# Designing an antibody Fv against a phage coil containing protein

The target is the coil containing protein from unclassified Caudoviricetes.

Target sequence: MATNTDTVFVTWVYANRTFDAMTENGCINFSTSIEELNSSLRAKGYERAGALEWRLKDEQNKTNRI

Starting Fv, numbered sequentially along each chain: VH: EVQLVQSGAEVKKPGASVKVSCKASGYTFTNYEIHWVRQAPGQGLEWIGGIDPNNGEAFYRRKFQGRVTMTADTSTSTVYMELSSLRSEDTAVYYCARLLRYSKNFDYWGQGTLVTVSS VL: DVQVTQSPSSLSASVGDRVTITCRSSESISVDEDIYLLSWYLHKPGKAPQLLIYEASTRASGVPDRFSGSGSGTDFTLTISSLQPEDFATYYCQQSLYDPLTFGQGTKVEIK

In silico complex, binder last:
């Protein structure tokens, strides 16, 4: 499975008490609220692919290929 | 076929350390976290912590912080859990289990390793 | 820590009975609308635990149709629609949204 900024996994980070949105290249956002993190990921152009998995929408992927 | 095969039973004295191995096969080792769960006699399941073998990052339940170390050897597809300063209440069956990252559940488990701590 | 509490602690039932086990979380474990990180495991003495249900209602691969999960927010249920002799075991619920991951205290199902 390719793991770059196209795929995000959400995880709880106990030390920070945050939900972190993680890509192959590191954390792209975090929040103490899963609801806020969900909204942020949607605003960044991701759509949910699983309970804790998000993927970039095809339109943004096409743009990034340039 | 996914398999997690653990090392054999251990008998230890209070104050000693134990290191349990968990060898994974049948899948891409670095794609899944391995977590450790124990069950003391007459008790329920207790989560200890886990490790991401892709980057070697481990995370532990607070009550075990300072006494537990988890490591991964990607060349042998093996995770190790070491528990130090053993007490009688550490007597338990220790399981390794594979975490399915997408939904955070344990889909495959090792056979368990009995660790007995007796004075 | 987020606690999950099961009810009942034990029960006895006959083959063919419908069995219901409940699990209550001390905090909501909702990831989003209709997505809850609640799993159910079956555990027999001398065996490894076996995943039955994940995300509250999704059956794991190879798990018979008689096992089903439901619930939302903080209240969840495992149902065995027609109890079989091989179903005597201890059942555990587990939340996995927050670390530490926590298990319920278990429900022992005994076959009469």
């Amino acid at each position: 499975m390719a793991t770059n900024t196209d795929t995000v996994f959400v995880t709880w980070v106990y030390a920070n008490r945050t939900f972190d949105a993680m890509t192959e290249n590191g954390c792209i956002n975090f929040s103490t609220s899963i609801e806020e993190l969900n909204s942020s990921l949607r605003a960044k152009g991701y759509e949910r692919a699983g309970a804790l998995e998000w993927r970039l929408k095809d339109e943004q992927n096409k743009t990034n290929r340039i | 076929e996914v398999q997690l095969v653990q090392s054999g039973a251990e008998v230890k004295k209070p104050g000693a350390s134990v290191k349990v191995s968990c060898k994974a096969s049948g899948y891409t080792f670095t794609n899944y976290e391995i977590h450790w769960v124990r069950q003391a006699p007459g008790q329920g399941l207790e989560w200890i912590g886990g490790i991401d073998p892709n980057n070697g990052e481990a995370f532990y339940r607070r009550k075990f912080q300072g006494r537990v170390t988890m490591t991964a050897d990607t060349s042998t597809s093996t995770v190790y859990m070491e528990l130090s300063s053993l007490r009688s209440e550490d007597t338990a069956v220790y399981y390794c289990a594979r975490l399915l990252r997408y939904s955070k559940n344990f889909d495959y488990w090792g056979q368990g390793t009995l660790v007995t701590v007796s004075s | 820590d987020v606690q999950v509490t099961q009810s009942p602690s034990s029960l006895s039932a006959s083959v063919g009975d419908r069995v219901t086990i409940t699990c209550r979380s001390s905090e909501s474990i909702s990831v989003d609308e209709d997505i809850y990180l609640l799993s159910w495991y079956l555990h027999k003495p001398g065996k490894a635990p076996q995943l039955l249900i994940y995300e509250a209602s999704t059956r794991a691969s190879g798990v018979p149709d008689r096992f089903s999960g439901s619930g939302s927010g903080t209240d969840f249920t495992l149902t065995i629609s027609s109890l079989q002799p091989e179903d005597f075991a201890t059942y555990y619920c587990q939340q996995s949204l927050y670390d530490p991951l926590t298990f319920g205290q278990g429900t022992k199902v005994e076959i009469k």

All structures here are computer models, and every effect on binding is predicted from them rather than measured.

## CDR-L1 and the target's arginines

The first candidate makes the edits VL D32H and VL D99V. In CDR-L1, VL D32 forms salt bridges with target R42 and R48, while VL D99, in CDR-L3, only grazes target W12 and Y14. The result is a large predicted loss against the parent, the best design so far.

VL H32 lies against target R48, A51 and W54 and hydrogen-bonds to the backbone of target G50 and A51. VL V99 meets target W12 and Y14, and VL D34 picks up a salt bridge to target R48. These contacts probably cannot replace one carboxylate pairing with both arginines, though either edit could contribute.

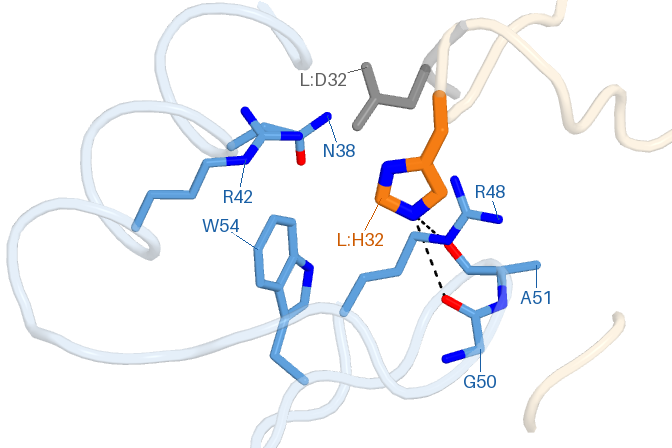
VL D32H near target R42, R48 and W54, with the old side chain gray, the new one orange and target residues blue. These views use one predicted model apiece and draw its polar contacts as dashes; the discussion ignores those that don't recur across predictions.

The next candidate pairs VL V31A with VL I35K. VL V31 touches target I34 and L52 and makes a backbone hydrogen bond to target N38, and VL I35 rests on target R48 and A51. This pair scores far below the parent, and its binding position is too uncertain to assign contacts. Alanine removes nonpolar surface and lysine brings positive charge toward an arginine, so both are plausible liabilities.

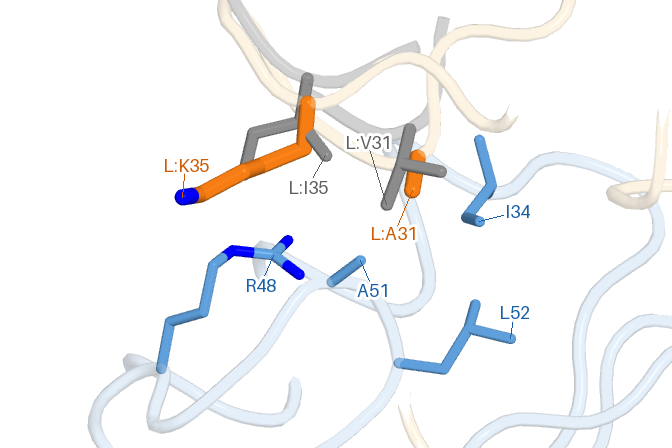
VL V31A and VL I35K beside target I34, R48, A51 and L52.

VL D32W and VL L37S replace the aspartate that bridges the target arginines and a leucine lying against target L52. Together they are predicted to weaken binding greatly. No reliable placement of the Fv emerges, but the chemistry suggests two costs: tryptophan cannot form salt bridges, and serine offers little to a hydrophobic neighbour.

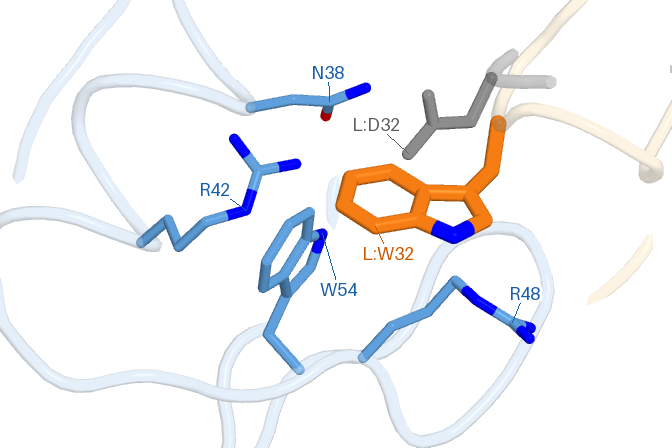
VL D32W with target N38, R42, R48 and W54.

Another candidate combines VH R101P, where the CDR-H3 arginine leans on target F9, with VL I35S, where the isoleucine covers target R48 and A51. It is expected to be a much weaker binder. The modelled complex is again uncertain. Proline may restrict the loop's backbone, and serine may be too small and polar to stand in for isoleucine.

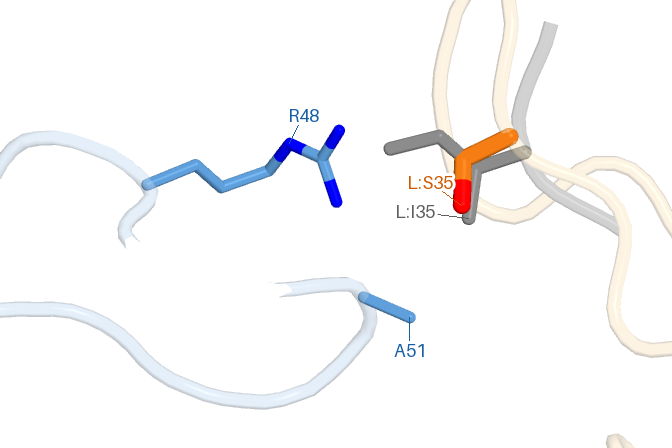
VL I35S next to target R48 and A51.

Still working from the starting design, VL I35L and VL D99F change that same isoleucine and the aspartate at the fringe of target W12 and Y14. The candidate scores above the parent and takes its place.

VL L35 keeps the contacts with target R48 and A51, and VL F99 settles against target W12, although VL V31 loses touch with target L52. An aromatic ring should suit tryptophan's broad face better than a carboxylate does. That is a plausible source of the gain, but the leucine's share cannot be separated.

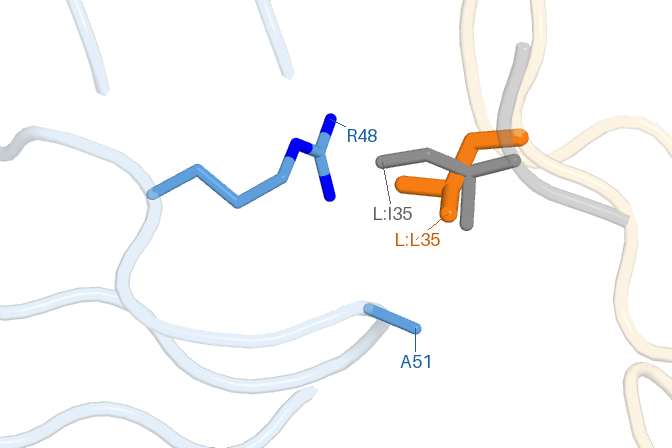
VL I35L next to target R48 and A51.

VH R101K and VL D32E each conserve a charge, the first beside target F9 and the second in the salt bridges to target R42 and R48. They bring a predicted gain, and both are carried forward.

VH K101 still touches target F9, VL E32 keeps both salt bridges, and VH K104 now reaches target T11. Glutamate's extra methylene may make it easier to span the two arginines, one on a helix and one on a strand. Alternatively, lysine may let CDR-H3 sit more comfortably.

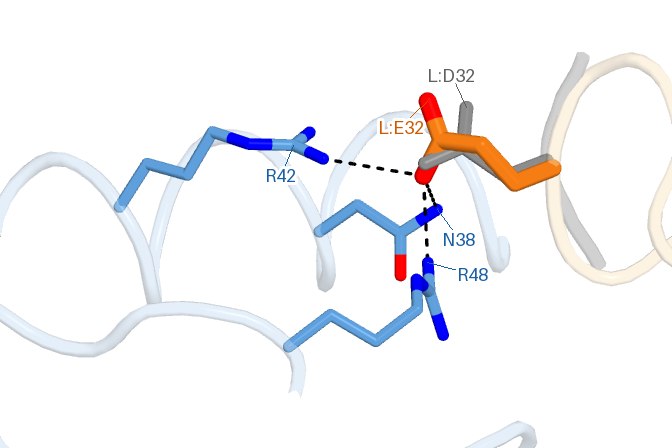
VL D32E with target N38, R42 and R48.

## Around target N38, L52 and W12

The candidate with VL V31I and VL F99A enlarges one side chain and trims another. In the current parent, VL V31 touches target A51 and has its backbone hydrogen bond to target N38. VL F99 both lies against target W12 and makes a backbone hydrogen bond to it. A large predicted loss follows.

VL I31 keeps valine's contacts and adds target L52, and VH Y102 gains target F9. However, VL A99 hardly reaches target W12 or Y14, and VH K104 leaves target T11. Uncovering the tryptophan is a likely cost, and isoleucine's added contact need not mean a better fit.

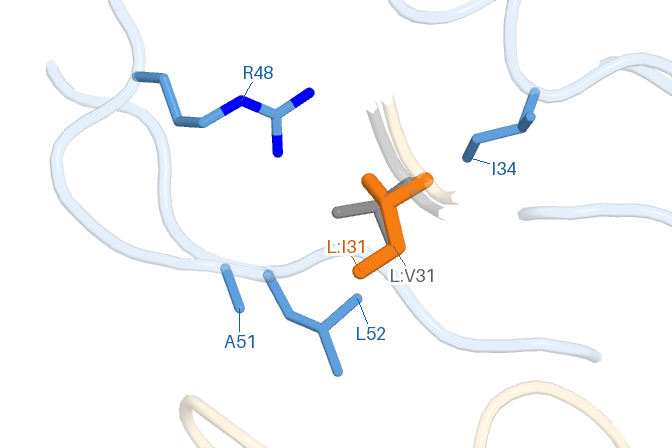
VL V31I among target I34, R48, A51 and L52.

VL F99A appears again, now with VL E32D, removing the ring beside target W12 and shortening the acid between target R42 and R48. This candidate scores below the parent.

VL D32 holds both salt bridges and VL V31 regains target L52, but VL A99 again makes only glancing contact and VH K104 loses target T11. The shared alanine may explain part of both losses. Since this one is smaller, VL V31I appears more costly than VL E32D.

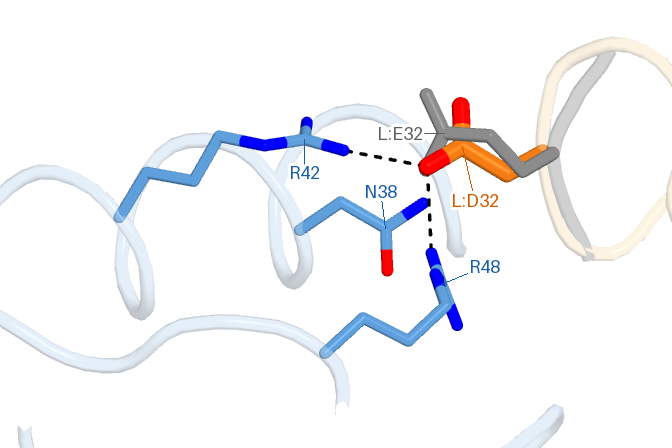
VL E32D with target N38, R42 and R48.

VH Y102W and VL V31Y add bulk at two positions. VH Y102 is hydrogen-bonded to target L52, backbone to backbone, and VL V31 contacts target N38 and A51. Binding is predicted to weaken sharply.

VH W102 keeps the backbone bond and touches target F9. VL Y31 presses on target V10, I34, N38 and L52, with hydrogen bonds to target N38 and W54. The whole Fv shifts, bringing VH E33 and VH F59 to target Y14 and VH L99 to target W12. Meanwhile VH R62 loses its hydrogen bond to target Y14, VL L35 leaves target R48, and VL Y98 leaves target W12. The larger rings seem to win their contacts by displacing a more favorable arrangement.

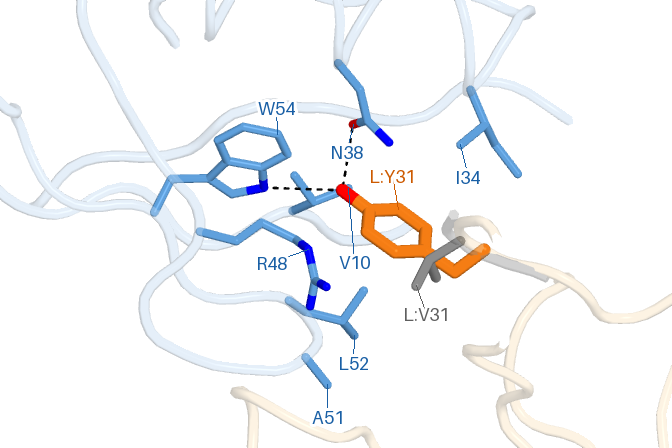
VL V31Y among target V10, I34, N38, L52 and W54.

With VL V31E and VL E32D, the valine beside target N38 and A51 becomes acidic, and the partner of the target arginines becomes shorter. The candidate scores far below the parent and has no dependable modelled position. Aspartate at VL 32 supports both salt bridges in other designs, so suspicion falls mainly on placing a charge in the largely nonpolar surroundings of VL 31.

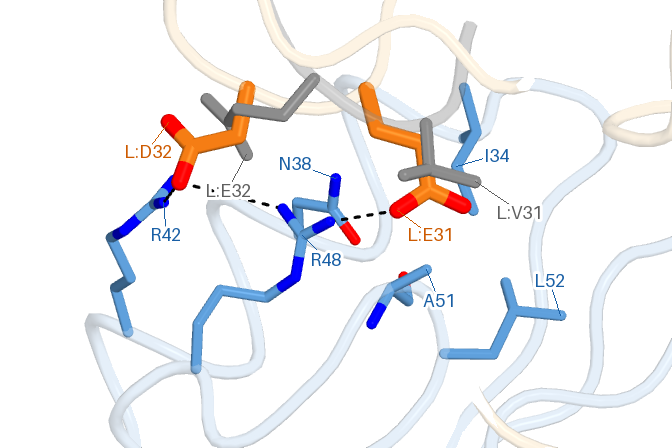
VL V31E and VL E32D with target I34, N38, R42, R48 and L52.

VL E32N and VL Y98V alter the acid paired with target R42 and R48 and a CDR-L3 tyrosine lying against target W12 and F19. The predicted loss is large, and the model leaves the binding geometry unresolved. Asparagine can hydrogen-bond but has no charge, and valine lacks tyrosine's reach, so two separate parts of the interface may suffer at once.

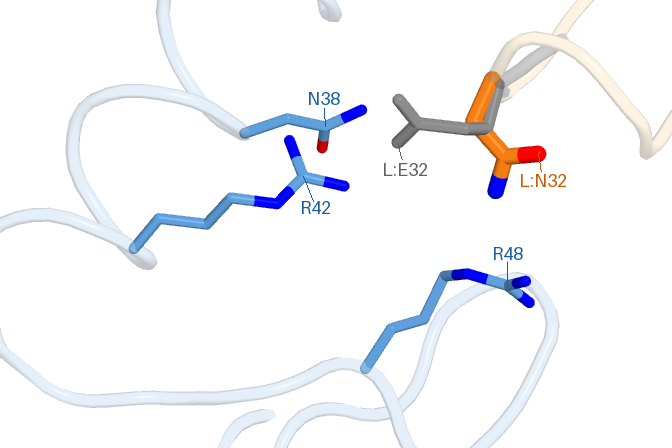
VL E32N with target N38, R42 and R48.

## CDR-L3 and the target's aromatic residues

The next edits are VH Y102R and VL F99W, at the tyrosine bonded to the backbone of target L52 and the phenylalanine on target W12. Predicted binding is essentially unchanged, and the parent is retained.

VH R102 keeps the backbone bond and forms a salt bridge with target E53, but it also approaches the positive charge of target R55. VL W99 stays against target W12 and hydrogen-bonds to target T11, while VH R62 loses its hydrogen bond to target Y14. Both edits may be tolerated, or their effects may cancel.

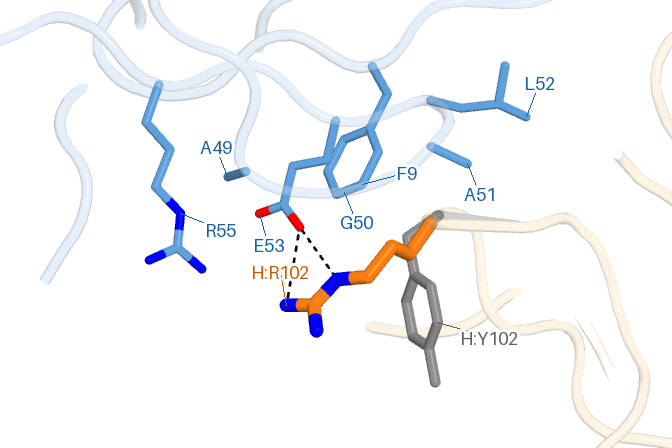
VH Y102R near target F9, L52, E53 and R55.

VL F99T and VL P100G change neighbours that rest on target W12 and Y14, respectively. The candidate is expected to be a weaker binder than the parent.

VL T99 hydrogen-bonds to the backbone of target W12 but lacks phenylalanine's packing. VL G100 makes no lasting contact, and VH K104 loses target T11. One polar bond probably does not repay the lost cover over two aromatic residues, and exchanging proline for glycine may also loosen the loop.

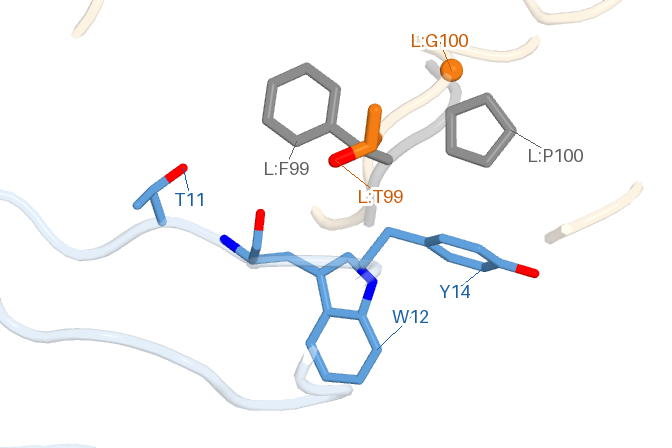
VL F99T and VL P100G beside target T11, W12 and Y14.

In the candidate carrying VL L35M and VL Y98N, the outgoing leucine touches target R48 and A51, and the outgoing tyrosine touches target W12 and F19. These edits are predicted to weaken binding substantially.

VL M35 preserves leucine's contacts and VH Y102 gains target F9, whereas VL N98 scarcely meets either aromatic partner. The missing tyrosine ring is the likelier cause, consistent with the earlier candidate containing VL Y98V.

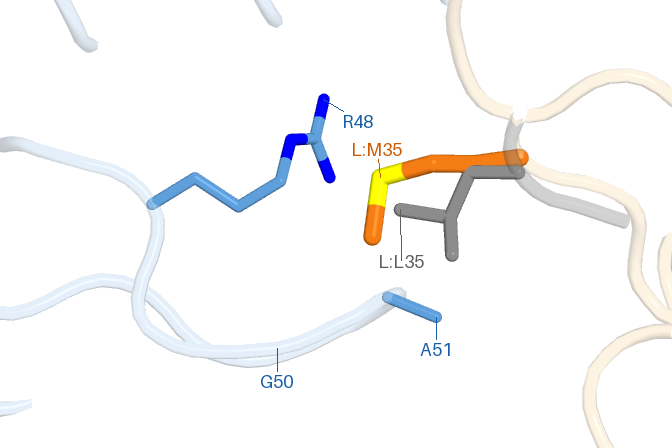
VL L35M beside target R48, G50 and A51.

VL L35F and VL F99E replace the leucine on target R48 and A51 and the ring on target W12. The outcome is a predicted loss.

VL F35 retains both partners and adds target G50, and VL V31 reaches target I34. VL E99, like the original aspartate, only skims target W12 and Y14. Candidates that trade VL F99 for alanine, threonine or glutamate all fall below the parent, while the one with tryptophan holds level, which suggests that this site prefers a ring.

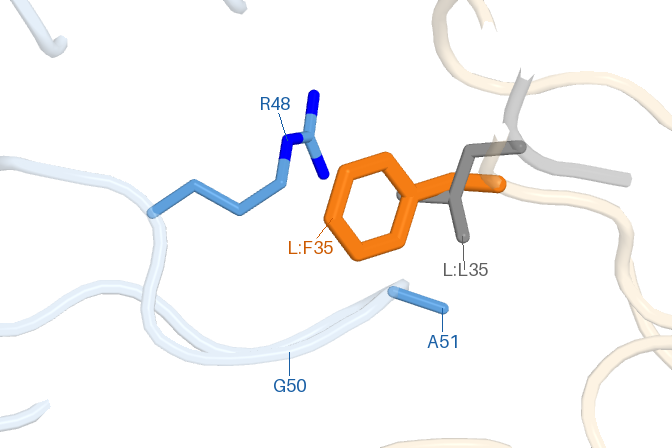
VL L35F beside target R48, G50 and A51.

## CDR-H3 and the backbone of target L52

VH Y102H comes with VL L97Q. The tyrosine makes the backbone bond to target L52, and the leucine lies against target F19. Their replacement is expected to give a far weaker binder.

VH H102 makes backbone bonds with both target A51 and L52, and VL Q97 still touches target F19, so the contacts alone do not explain the loss. One possibility is that a polar amide pays a price for shedding water beside a phenyl ring.

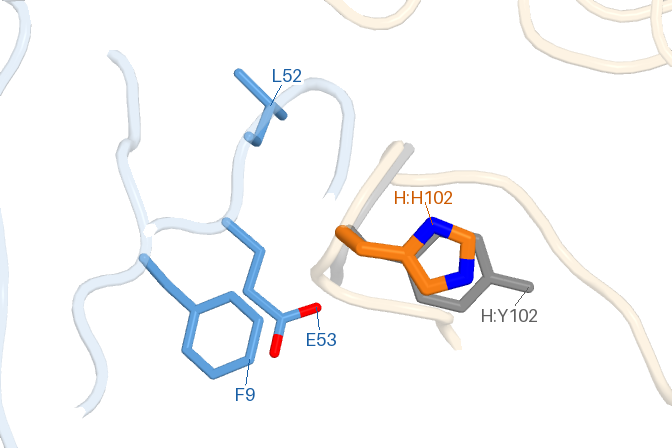
VH Y102H with target F9, L52 and E53.

VH Y102K and VL L35E introduce charges at the tyrosine bonded to target L52 and the leucine covering target R48 and A51. The pair scores below the parent.

VH K102 maintains the backbone bond. VL E35 forms a salt bridge with target R48 but gives up leucine's packing. This suggests that VL 35 is better used to cover nonpolar atoms than to pair with the arginine's charge, although the lysine could also contribute.

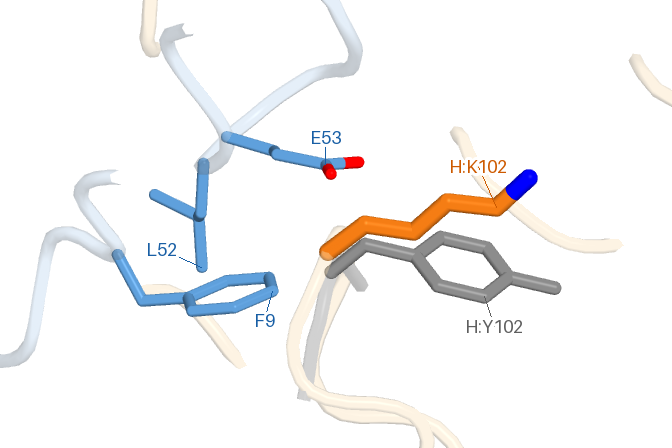
VH Y102K with target F9, L52 and E53.

VH N54K and VH Y102S change a CDR-H2 asparagine with no persistent target contact and, again, the tyrosine bonded to target L52. They are predicted to strengthen binding, and this candidate becomes the parent.

VH K54 makes no regular contact either, and VH S102 keeps the same backbone bond, so the contacts leave the gain unexplained. A smaller side chain may ease the fit of CDR-H3, or the added charge may act at a distance.

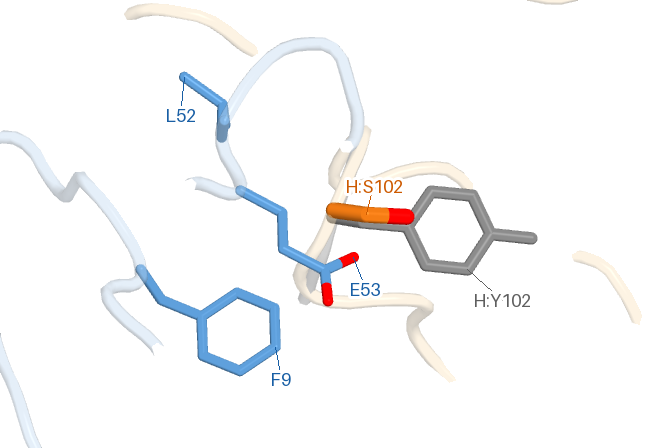
VH Y102S with target F9, L52 and E53.

## The interface as a whole

The best design overall carries VH N54K, R101K and Y102S together with VL D32E, I35L and D99F. It scores far above the starting design, and its interface is modelled with confidence.

Final sequence: VH: EVQLVQSGAEVKKPGASVKVSCKASGYTFTNYEIHWVRQAPGQGLEWIGGIDPKNGEAFYRRKFQGRVTMTADTSTSTVYMELSSLRSEDTAVYYCARLLKSSKNFDYWGQGTLVTVSS VL: DVQVTQSPSSLSASVGDRVTITCRSSESISVEEDLYLLSWYLHKPGKAPQLLIYEASTRASGVPDRFSGSGSGTDFTLTISSLQPEDFATYYCQQSLYFPLTFGQGTKVEIK

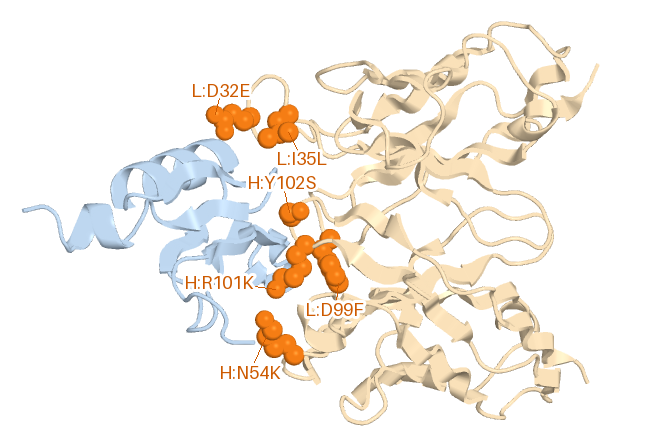
The final complex, with the target pale blue, the binder pale orange and side chains that differ from the start as orange spheres.

In CDR-L1, the predictions favor an acid with nonpolar neighbours. VL 32 needs a carboxylate, probably best supplied by glutamate, to pair with target R42 and R48. Leucine suits VL 35, against target R48 and A51, and valine suits VL 31, with its backbone bond to target N38. Nearby, VL L37 and VL E55 cover target L52 and A51.

In CDR-L3, they favor hydrophobic and aromatic side chains: VL L97 on target F19, VL Y98 on target W12 and F19, and a ring at VL 99 on target W12. On the heavy chain, framework residue VH R62 hydrogen-bonds to target Y14, VH K101 meets target F9, and VH K104 meets target T11 and L52. VH 102 holds target L52 through its backbone with every side chain tried, and a small serine is enough.

Because the edits come in pairs, these single-position preferences remain inferences. Taken together, the predictions argue against removing the charge at VL 32, resizing or charging VL 31, making VL 35 or VL 97 polar, and stripping the rings from VL 98 or VL 99. They also disfavor bulk that adds contacts while pushing the Fv off the ones it already has.